# Designing an antibody Fv against a VOC domain-containing protein

The target is a VOC domain-containing protein: MEFASIRIVTDDVDRLARFYELVTGTVAARPAPVFAEIRTAGGGAALAIGSTATVAMLGDRAPRPGSNDSVIIELQVDDVDAEFARLRDALDDVVLEPSTMPWGNRSTLFRDPDGNLVNLFSRPAG

The starting Fv, numbered sequentially along each chain: VH: QVQLVQSGAEVKKPGSSVKVSCKASGGLENLVALHWVRQAPGQGLEWIGRIGAFTYKTNYNQKFKGRATITADKSTSTAYMELSSLRSEDTAVYYCARRGFSPSGSLDYWGQGTLVTVSS VL: QIQLTQSPSSLSASVGDRVTITCSASSSVSYIYWYQQKPGKAPKAWIYYTSNLESGVPSRFSGSGSGTDYTLTISSLQPEDFATYYCQQHSSNSATFGGGTKVEIK

The predicted pose of the binder on its target:
């Protein structure tokens, strides 16, 4: 078993993909207009971005854009303060400005254009 | 090439409103944000506000308390800044300026400016 | 809202002089930007994140500072450097510009 991806279902694939290209500094793979995929240099699972067409077969039980309340997308970075400074003008909903957490990580939390919560964090130098 | 083309100069009476347009030739999706900045004759730069290109959320300089309204129309790739209740001190060149996808995050392209003259 | 105070408001200097412009913030900021504006022209981005030169900016320009106090320095003033220089901060979804420093060549 391999952890392949988490997929965000959205009404606007291009907008959300452009946002995550800015956040990650990575060019999204776009095999179709309905789907984009971000893989960072660290490898592992992808962040996938799909239109409602990619879940249409689920009918009334399909996930709805903008309805995620309990998922946090976590991206590890080298310097949280530098990334926040770079991204500031693109961030319309900052939940937590760069802060040191009780467990020692540096974190900043913000919502993407669809309202999904993103945590950029770094671990203490060890 | 990205260009910001603004509407032409305007002469307005005190108490009226002005709406300045700014067309992004490459489309609004090639911006991170669009800022509005004015400069009165012989004076410095004054930030009016911004509109984000992802959600169209706006933020304003508190000085312009409800007088400034920034909007955008994605279908025409055009942003607007409307200033109401004009006074003589609102006479200025009004610029739109983009924050693009450059890592610097600076205002890297500026429109040509729109002179608004408020006179009785 | 953070206010930026530039000093001096204007200065005159000779070609070859070292010129220093200051920008003081009313409260701490993480970084500032510098813009150059020549008469009749829109401003140009000049220095980003306090100390990084934009593409095409001559190496005689430098920026430094932290907290509330920032500087722009021209190590050897050239005739093409006459302009007004503005600092700008960009925090808390707002931006402000300093009042500007006009640099004139004697």
């Amino acid at each position: 078993m391999e952890f392949a991806s988490i997929r965000i279902v959205t009404d606007d694939v291009d907008r959300l993909a452009r946002f995550y290209e800015l956040v990650t500094g990575t060019v999204a793979a776009r095999p179709a207009p309905v789907f984009a995929e971000i893989r960072t240099a660290g490898g592992g699972a992808a962040l996938a971005i799909g239109s409602t067409a990619t879940v249409a077969m689920l009918g009334d039980r399909a996930p709805r854009p903008g309805s995620n309340d309990s998922v946090i997308i976590e991206l590890q970075v080298d310097d949280v303060d530098a990334e926040f400074a770079r991204l500031r003008d693109a961030l319309d909903d900052v939940v937590l400005e760069p802060s040191t957490m009780p467990w020692g990580n540096r974190s900043t939390l913000f919502r993407d254009p669809d309202g999904n919560l993103v945590n950029l964090f770094s671990r203490p130098a060890g | 090439q990205v260009q910001l083309v603004q509407s032409g100069a305007e002469v307005k009476k005190p108490g009226s409103s002005v709406k300045v347009s700014c067309k992004a030739s490459g489309g609004l999706e090639n911006l991170v944000a669009l800022h509005w900045v004015r400069q009165a004759p012989g004076q410095g730069l004054e930030w009016i506000g911004r509109i984000g290109a992802f959600t169209y959320k706006t933020n304003y300089n508190q000085k312009f308390k409800g007088r400034a309204t920034i909007t955008a129309d994605k279908s025409t790739s055009t942003a607007y800044m409307e200033l109401s209740s004009l006074r003589s001190e609102d006479t200025a060149v009004y610029y739109c300026a983009r924050r693009g996808f450059s890592p610097s995050g600076s205002l890297d392209y500026w429109g040509q400016g729109t002179l608004v003259t408020v006179s009785s | 809202q953070i206010q930026l105070t530039q000093s001096p408001s204007s200065l005159s200097a000779s070609v070859g002089d070292r010129v220093t412009i200051t920008c003081s913030a009313s409260s701490s900021v993480s970084y500032i930007y510098w813009y150059q504006q020549k008469p009749g022209k829109a401003p140009k981005a000049w220095i980003y994140y306090t100390s990084n030169l934009e593409s095409g900016v001559p190496s005689r320009f430098s920026g430094s500072g932290s907290g509330t106090d920032y500087t722009l320095t021209i190590s050897s003033l050239q005739p093409e450097d006459f302009a007004t220089y503005y600092c700008q901060q960009h925090s808390s979804n707002s931006a402000t510009f300093g009042g500007g420093t006009k640099v004139e060549i004697k």

All structures here are models, and all effects on binding are predictions that no experiment has tested.

1. In CDR-L3, replacing light-chain asparagine 93 to tryptophan and serine 94 to proline is predicted to improve binding. Asn93 hydrogen-bonds to target Arg88, whereas the broad Trp93 ring lies against target Arg88 and Asp89. Position 94 makes no lasting contact either way, though proline may stiffen the loop. The salt bridge to target Asp89 also passes from heavy-chain Arg50 to heavy-chain Arg99. Either replacement could be responsible, and both carry forward.

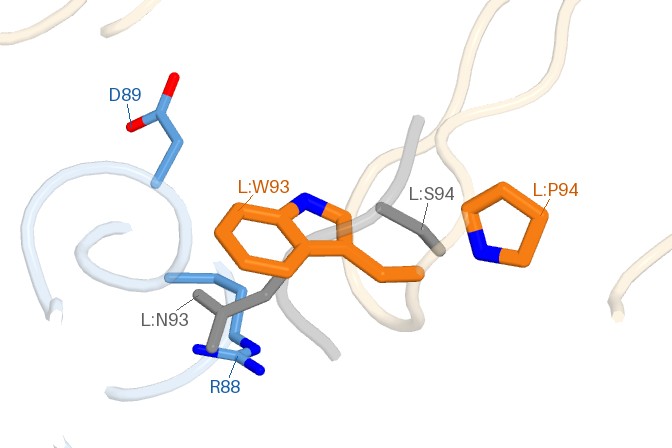
Light-chain asparagine 93 to tryptophan and serine 94 to proline near target Arg88 and Asp89, with the old binder overlaid on the new pose (old side chains gray, new orange, target blue). Each close-up shows one of several predicted models, with close polar atoms joined by dashes; the description keeps to bonds found in a majority of the models.

2. Light-chain tyrosine 31 to leucine (CDR-L1) and serine 91 to glycine (CDR-L3) leave predicted binding about the same. Leu31 keeps the tyrosine's contacts with target Ala82 and Ala85 and adds target Arg86, suggesting that this helical surface accepts either side chain here. Position 91 only grazes the target before and after. Neither replacement is kept.

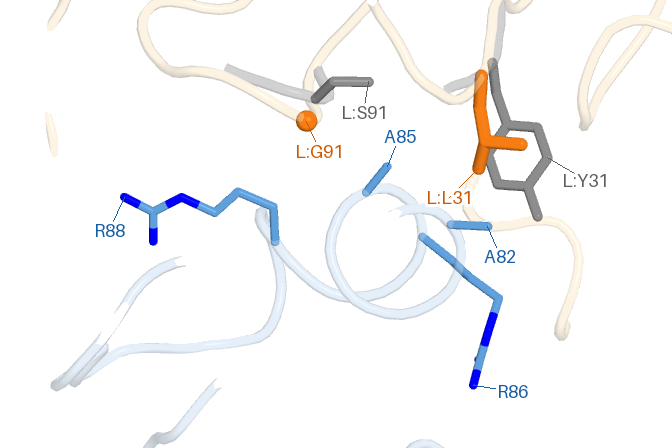
Light-chain tyrosine 31 to leucine and serine 91 to glycine, with target Ala82, Ala85, Arg86 and Arg88.

3. The next variant pairs light-chain serine 30 to tyrosine (CDR-L1) with light-chain tryptophan 93 to asparagine, and predicted binding hardly changes. Tyr30 trades a hydrogen bond to the backbone of target Asp81 for packing against that residue and target Ala85. Asn93 only brushes target Arg88, while heavy-chain Arg50 regains its salt bridge to target Asp89. Gains and losses may cancel, and the best design so far stands.

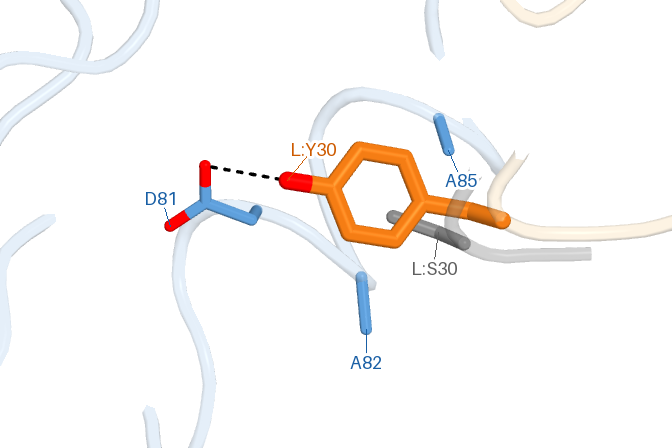
Light-chain serine 30 to tyrosine beside target Asp81, Ala82 and Ala85.

4. Heavy-chain histidine 35 to phenylalanine (CDR-H1) and alanine 53 to phenylalanine (CDR-H2) are together predicted to improve binding. Phe35 still rests against target Asp89 but cannot supply the histidine's hydrogen bond. Light-chain Trp93 now donates one to that aspartate, while heavy-chain Arg99 gives up its salt bridge and leans on target Ala90. Position 53 has no consistent contact in either form. The contacts do not clearly explain the gain, but both replacements carry forward.

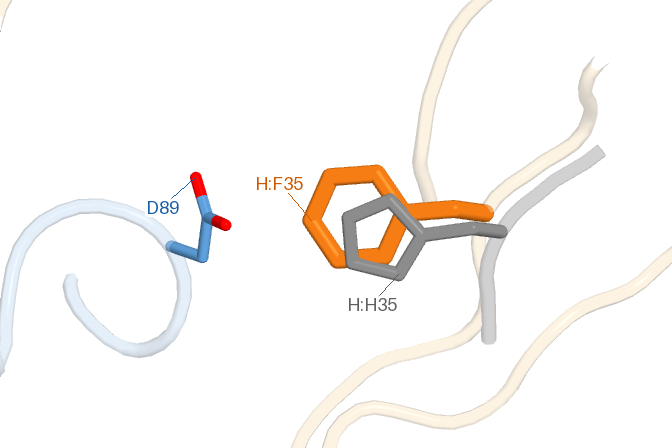
Heavy-chain histidine 35 to phenylalanine next to target Asp89.

5. Within CDR-H2, heavy-chain phenylalanine 54 to tyrosine and lysine 57 to tyrosine are predicted to impair binding severely. Phe54 nestles among target Arg15, Arg18, Phe19 and Pro113. Tyr54 loses the Arg18 contact and a backbone hydrogen bond to Arg15, perhaps because its hydroxyl suits this partly nonpolar patch poorly. Tyr57 still touches target Asp92 but lacks the lysine's hydrogen bond to its backbone, and heavy-chain Thr55 leaves target Pro113. The variant is dropped.

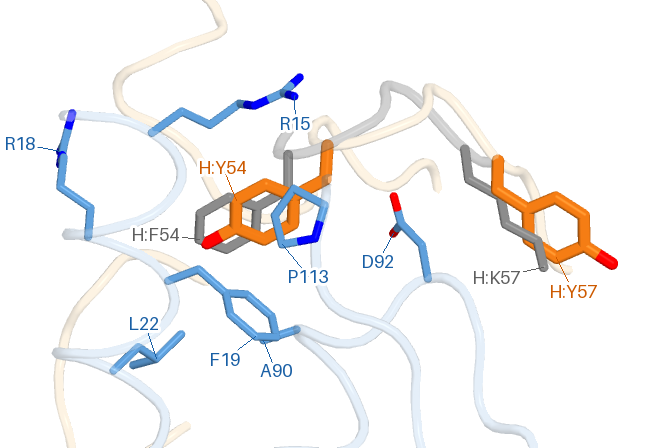
Heavy-chain phenylalanine 54 to tyrosine and lysine 57 to tyrosine among target residues including Arg15, Arg18, Phe19, Asp92 and Pro113.

6. Two reversions, heavy-chain phenylalanine 35 to histidine and light-chain tryptophan 93 to asparagine, are predicted to impair binding. Target Asp89 recovers its hydrogen bond from His35 and its salt bridge with heavy-chain Arg99, but loses the bond from Trp93. Light-chain His90 also loses a hydrogen bond to the backbone of target Ala85. More polar partners for the aspartate apparently need not help, and both aromatic residues stay.

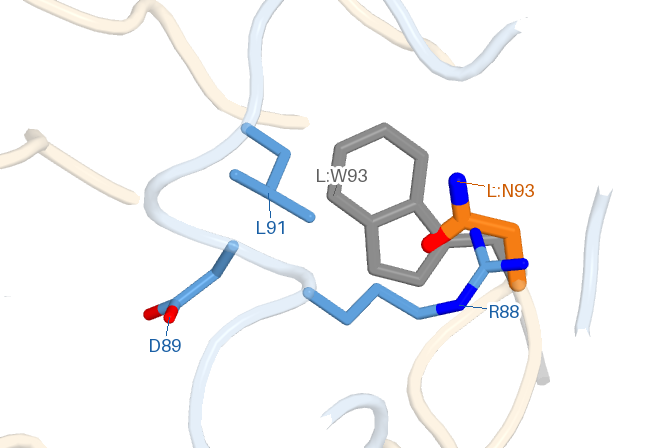
Light-chain tryptophan 93 to asparagine, with target Arg88, Asp89 and Leu91.

7. With heavy-chain leucine 31 to phenylalanine (CDR-H1) and light-chain tryptophan 93 to asparagine, predicted binding is essentially unchanged. Neither residue at position 31 engages the target consistently. Asn93 stays against target Arg88 without the hydrogen bond to target Asp89, and a new salt bridge from heavy-chain Lys57 to target Asp93 may compensate. Nothing is carried forward.

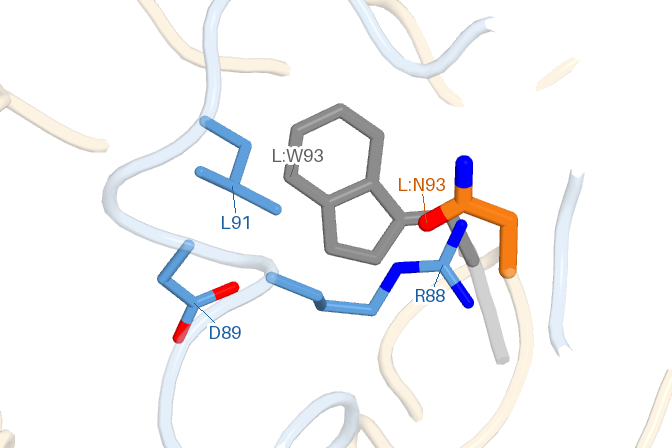
Target Arg88, Asp89 and Leu91 around the replacement of light-chain tryptophan 93 to asparagine.

8. A variant with heavy-chain arginine 99 to glycine (CDR-H3) and light-chain glutamate 54 to glutamine (CDR-L2) is predicted to improve binding. Arg99 hydrogen-bonds to the backbone of target Arg86 and touches target Ala90, whereas Gly99 merely skims target Asp89. Heavy-chain Arg50 gains contacts with target Ala90 and Asp92, and heavy-chain Phe54 reaches target Leu22, although CDR-H1 loses contacts with target Arg18 and Leu22. Removing a bulky cation may let CDR-H2 settle closer. Light-chain position 54 has no stable contact, but cannot be ruled out. Both replacements are kept.

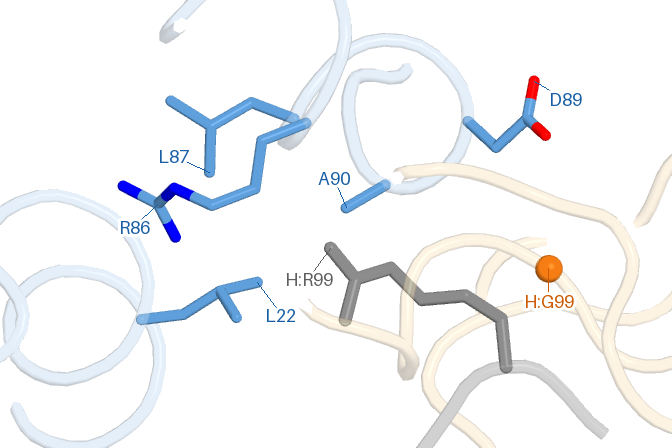
Heavy-chain arginine 99 to glycine, with target Leu22, Arg86, Leu87, Asp89 and Ala90.

9. Light-chain serine 91 to tyrosine and tryptophan 93 to asparagine are predicted to impair binding. Tyr91 retains the backbone hydrogen bond to target Arg88 and extends to target Glu97 and Pro98. Asn93 exchanges ring packing on that arginine for a hydrogen bond. Heavy-chain Phe54 stops packing against target Arg15, as does light-chain His90 against target Ala85, so the wider reach may cost some of the existing fit. The pair is discarded.

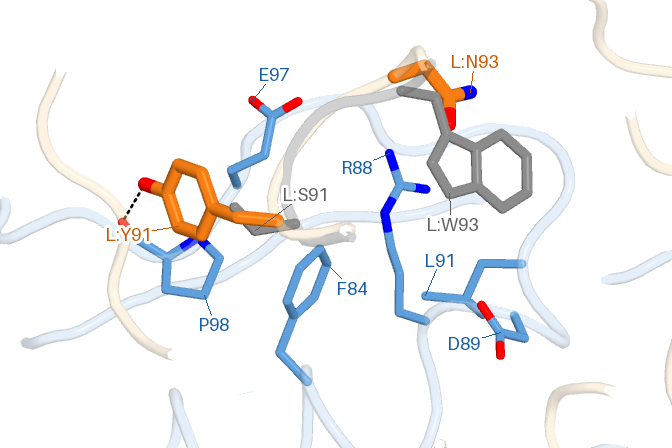
Light-chain serine 91 to tyrosine and tryptophan 93 to asparagine near target Arg88, Asp89, Glu97 and Pro98.

10. Combining heavy-chain phenylalanine 35 to asparagine with heavy-chain glycine 52 to histidine (CDR-H2) is predicted to impair binding greatly. In the best design so far, Phe35 sits against target Asp89 and Gly52 just meets target Asp92. The variant cannot be placed reliably on the target, so its contacts are unknown. Lost ring packing or crowding at position 52 are only guesses. Neither replacement is retained.

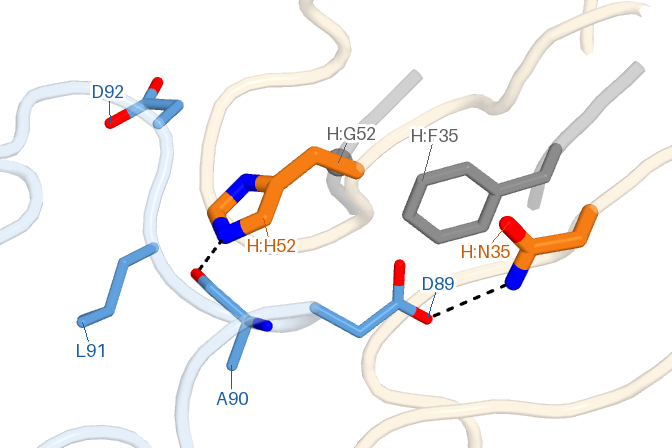
Heavy-chain phenylalanine 35 to asparagine and glycine 52 to histidine, with target Asp89, Ala90, Leu91 and Asp92.

11. Next come heavy-chain leucine 107 to arginine (CDR-H3) and light-chain tyrosine 31 to leucine, which are predicted to impair binding. Arg107 turns a marginal contact with target Asp89 into a salt bridge, and Leu31 keeps target Phe84 and Ala85 while adding Arg88. However, heavy-chain Arg50 and Phe54 lose hydrogen bonds to target Ala90 and Arg15, respectively. The salt bridge may not repay those losses or the cost of burying a charge. The variant is set aside.

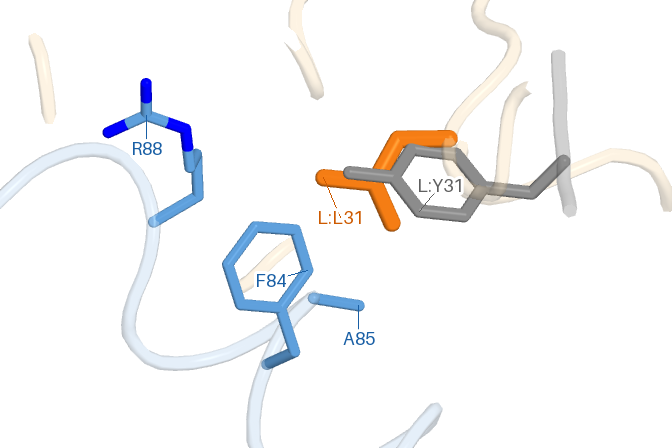
Light-chain tyrosine 31 to leucine by target Phe84, Ala85 and Arg88, with the old binder overlaid on the new pose.

12. In CDR-L3, light-chain histidine 90 to arginine and serine 91 to tyrosine are predicted to impair binding. Arg90 forms a salt bridge with target Asp89 but surrenders the histidine's packing against target Ala85 and Arg88. Tyr91 again reaches target Glu97 and Pro98, and heavy-chain Arg50 loses its bond to target Ala90. A compact ring at position 90 may suit this helix better, though either replacement could be at fault. Both are dropped.

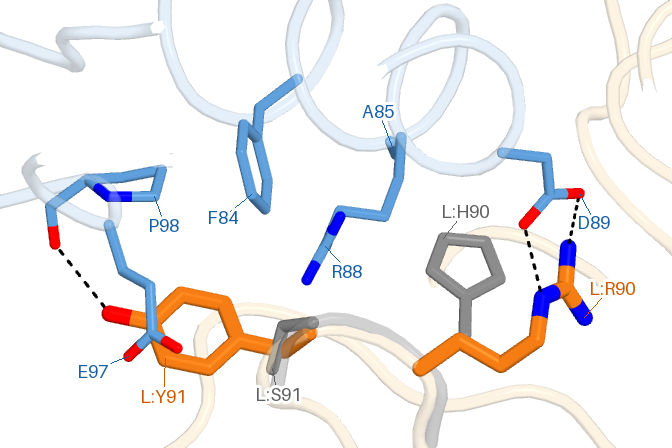
Light-chain histidine 90 to arginine and serine 91 to tyrosine near target Ala85, Arg88, Asp89, Glu97 and Pro98.

13. Heavy-chain glutamate 29 to phenylalanine (CDR-H1) and serine 102 to glutamate (CDR-H3) are predicted to impair binding sharply. Both original residues scarcely reach the target. Phe29 now presses against target Arg18, and Glu102 forms a salt bridge with target Arg86. Meanwhile, heavy-chain Phe54 and light-chain Tyr31 and Tyr49 each lose a packing contact, hinting that the additions disturb the fit of both chains. The best design so far remains.

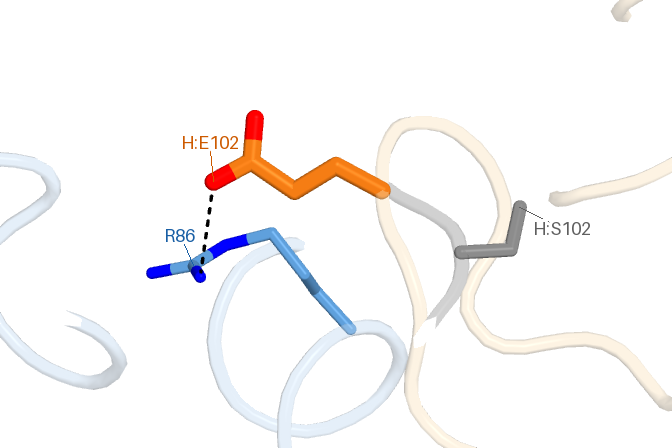
Heavy-chain serine 102 to glutamate beside target Arg86.

14. Heavy-chain glutamate 29 to threonine and valine 32 to isoleucine, both in CDR-H1, have little predicted effect on binding. Position 29 stays at the fringe of target Arg18, and the slightly larger Ile32 covers target Ala90 as valine does. The unchanged contacts fit the outcome, and neither replacement is adopted.

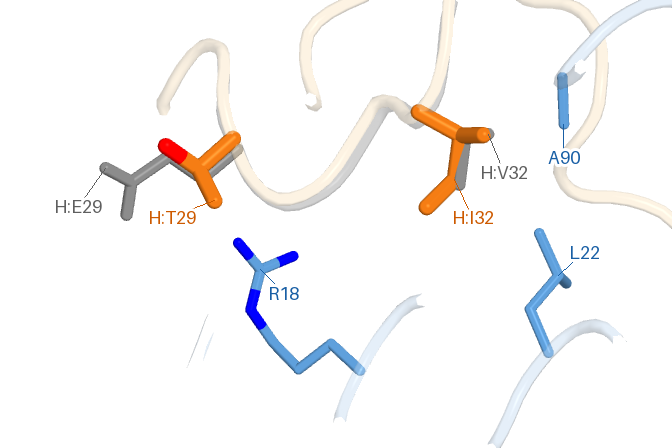
Heavy-chain glutamate 29 to threonine and valine 32 to isoleucine, with target Arg18, Leu22 and Ala90.

15. Together, heavy-chain valine 32 to isoleucine and light-chain tryptophan 93 to asparagine are predicted to impair binding heavily. Ile32 adds a contact with target Leu22, and Asn93 hydrogen-bonds to target Arg88 instead of lying against it. Heavy-chain Arg50 loses its bond to target Ala90 and its packing against target Asp92. Losing tryptophan is a plausible cause, but each replacement has appeared in a neutral variant, so context probably matters. Neither is kept.

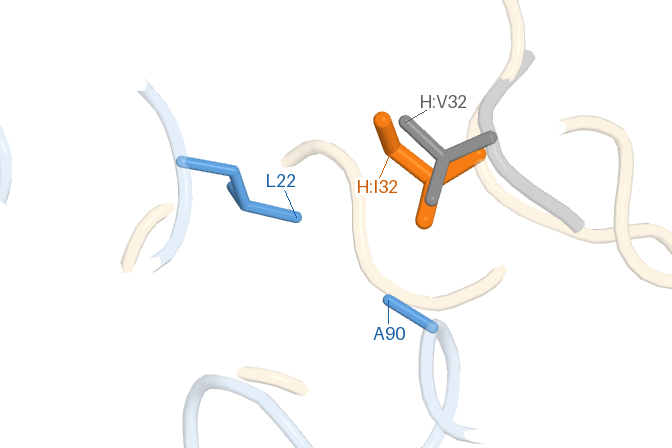
Heavy-chain valine 32 to isoleucine near target Leu22 and Ala90.

The best design overall is variant 8, carrying heavy-chain Phe35, Phe53 and Gly99 and light-chain Gln54, Trp93 and Pro94. It is predicted to bind far better than the start, with a confidently modeled interface.

Its sequence is: VH: QVQLVQSGAEVKKPGSSVKVSCKASGGLENLVALFWVRQAPGQGLEWIGRIGFFTYKTNYNQKFKGRATITADKSTSTAYMELSSLRSEDTAVYYCARGGFSPSGSLDYWGQGTLVTVSS VL: QIQLTQSPSSLSASVGDRVTITCSASSSVSYIYWYQQKPGKAPKAWIYYTSNLQSGVPSRFSGSGSGTDYTLTISSLQPEDFATYYCQQHSSWPATFGGGTKVEIK

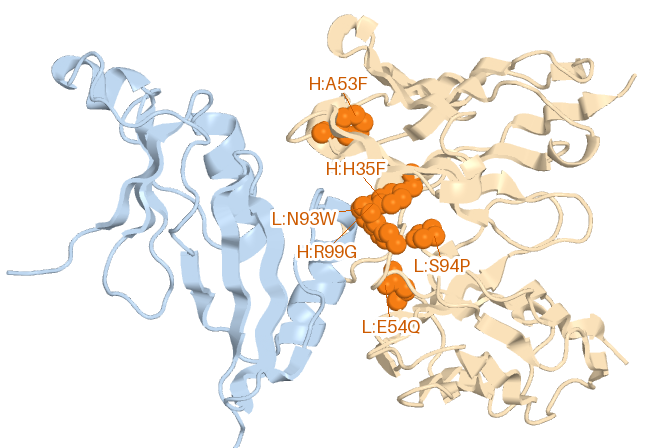
The final complex, with the target pale blue, the binder pale orange and side chains that differ from the start as orange spheres.

The predictions favor a binder that lays rings along the target helix from Asp81 to Ala90. Light-chain Tyr31, Tyr33, Tyr49 and His90 gather around target Ala85, light-chain Trp93 covers target Arg88, and heavy-chain Phe35 meets target Asp89, with the aliphatic heavy-chain Val32 against target Ala90. In heavy-chain CDR-H2, they favor nonpolar Phe54 against target Arg15, Arg18, Phe19, Leu22 and Pro113, and charged or polar Arg50, Thr55 and Lys57 around target Asp92. Small residues appear suitable at heavy-chain positions 52 and 99 and light-chain position 91.

The predictions disfavor the variants with tyrosines at heavy-chain 54 and 57, with tyrosine at light-chain 91, or with new charged side chains that bridge to target Arg86 or Asp89 while existing contacts are lost. Because the replacements come in pairs, each preference at a single position remains an inference.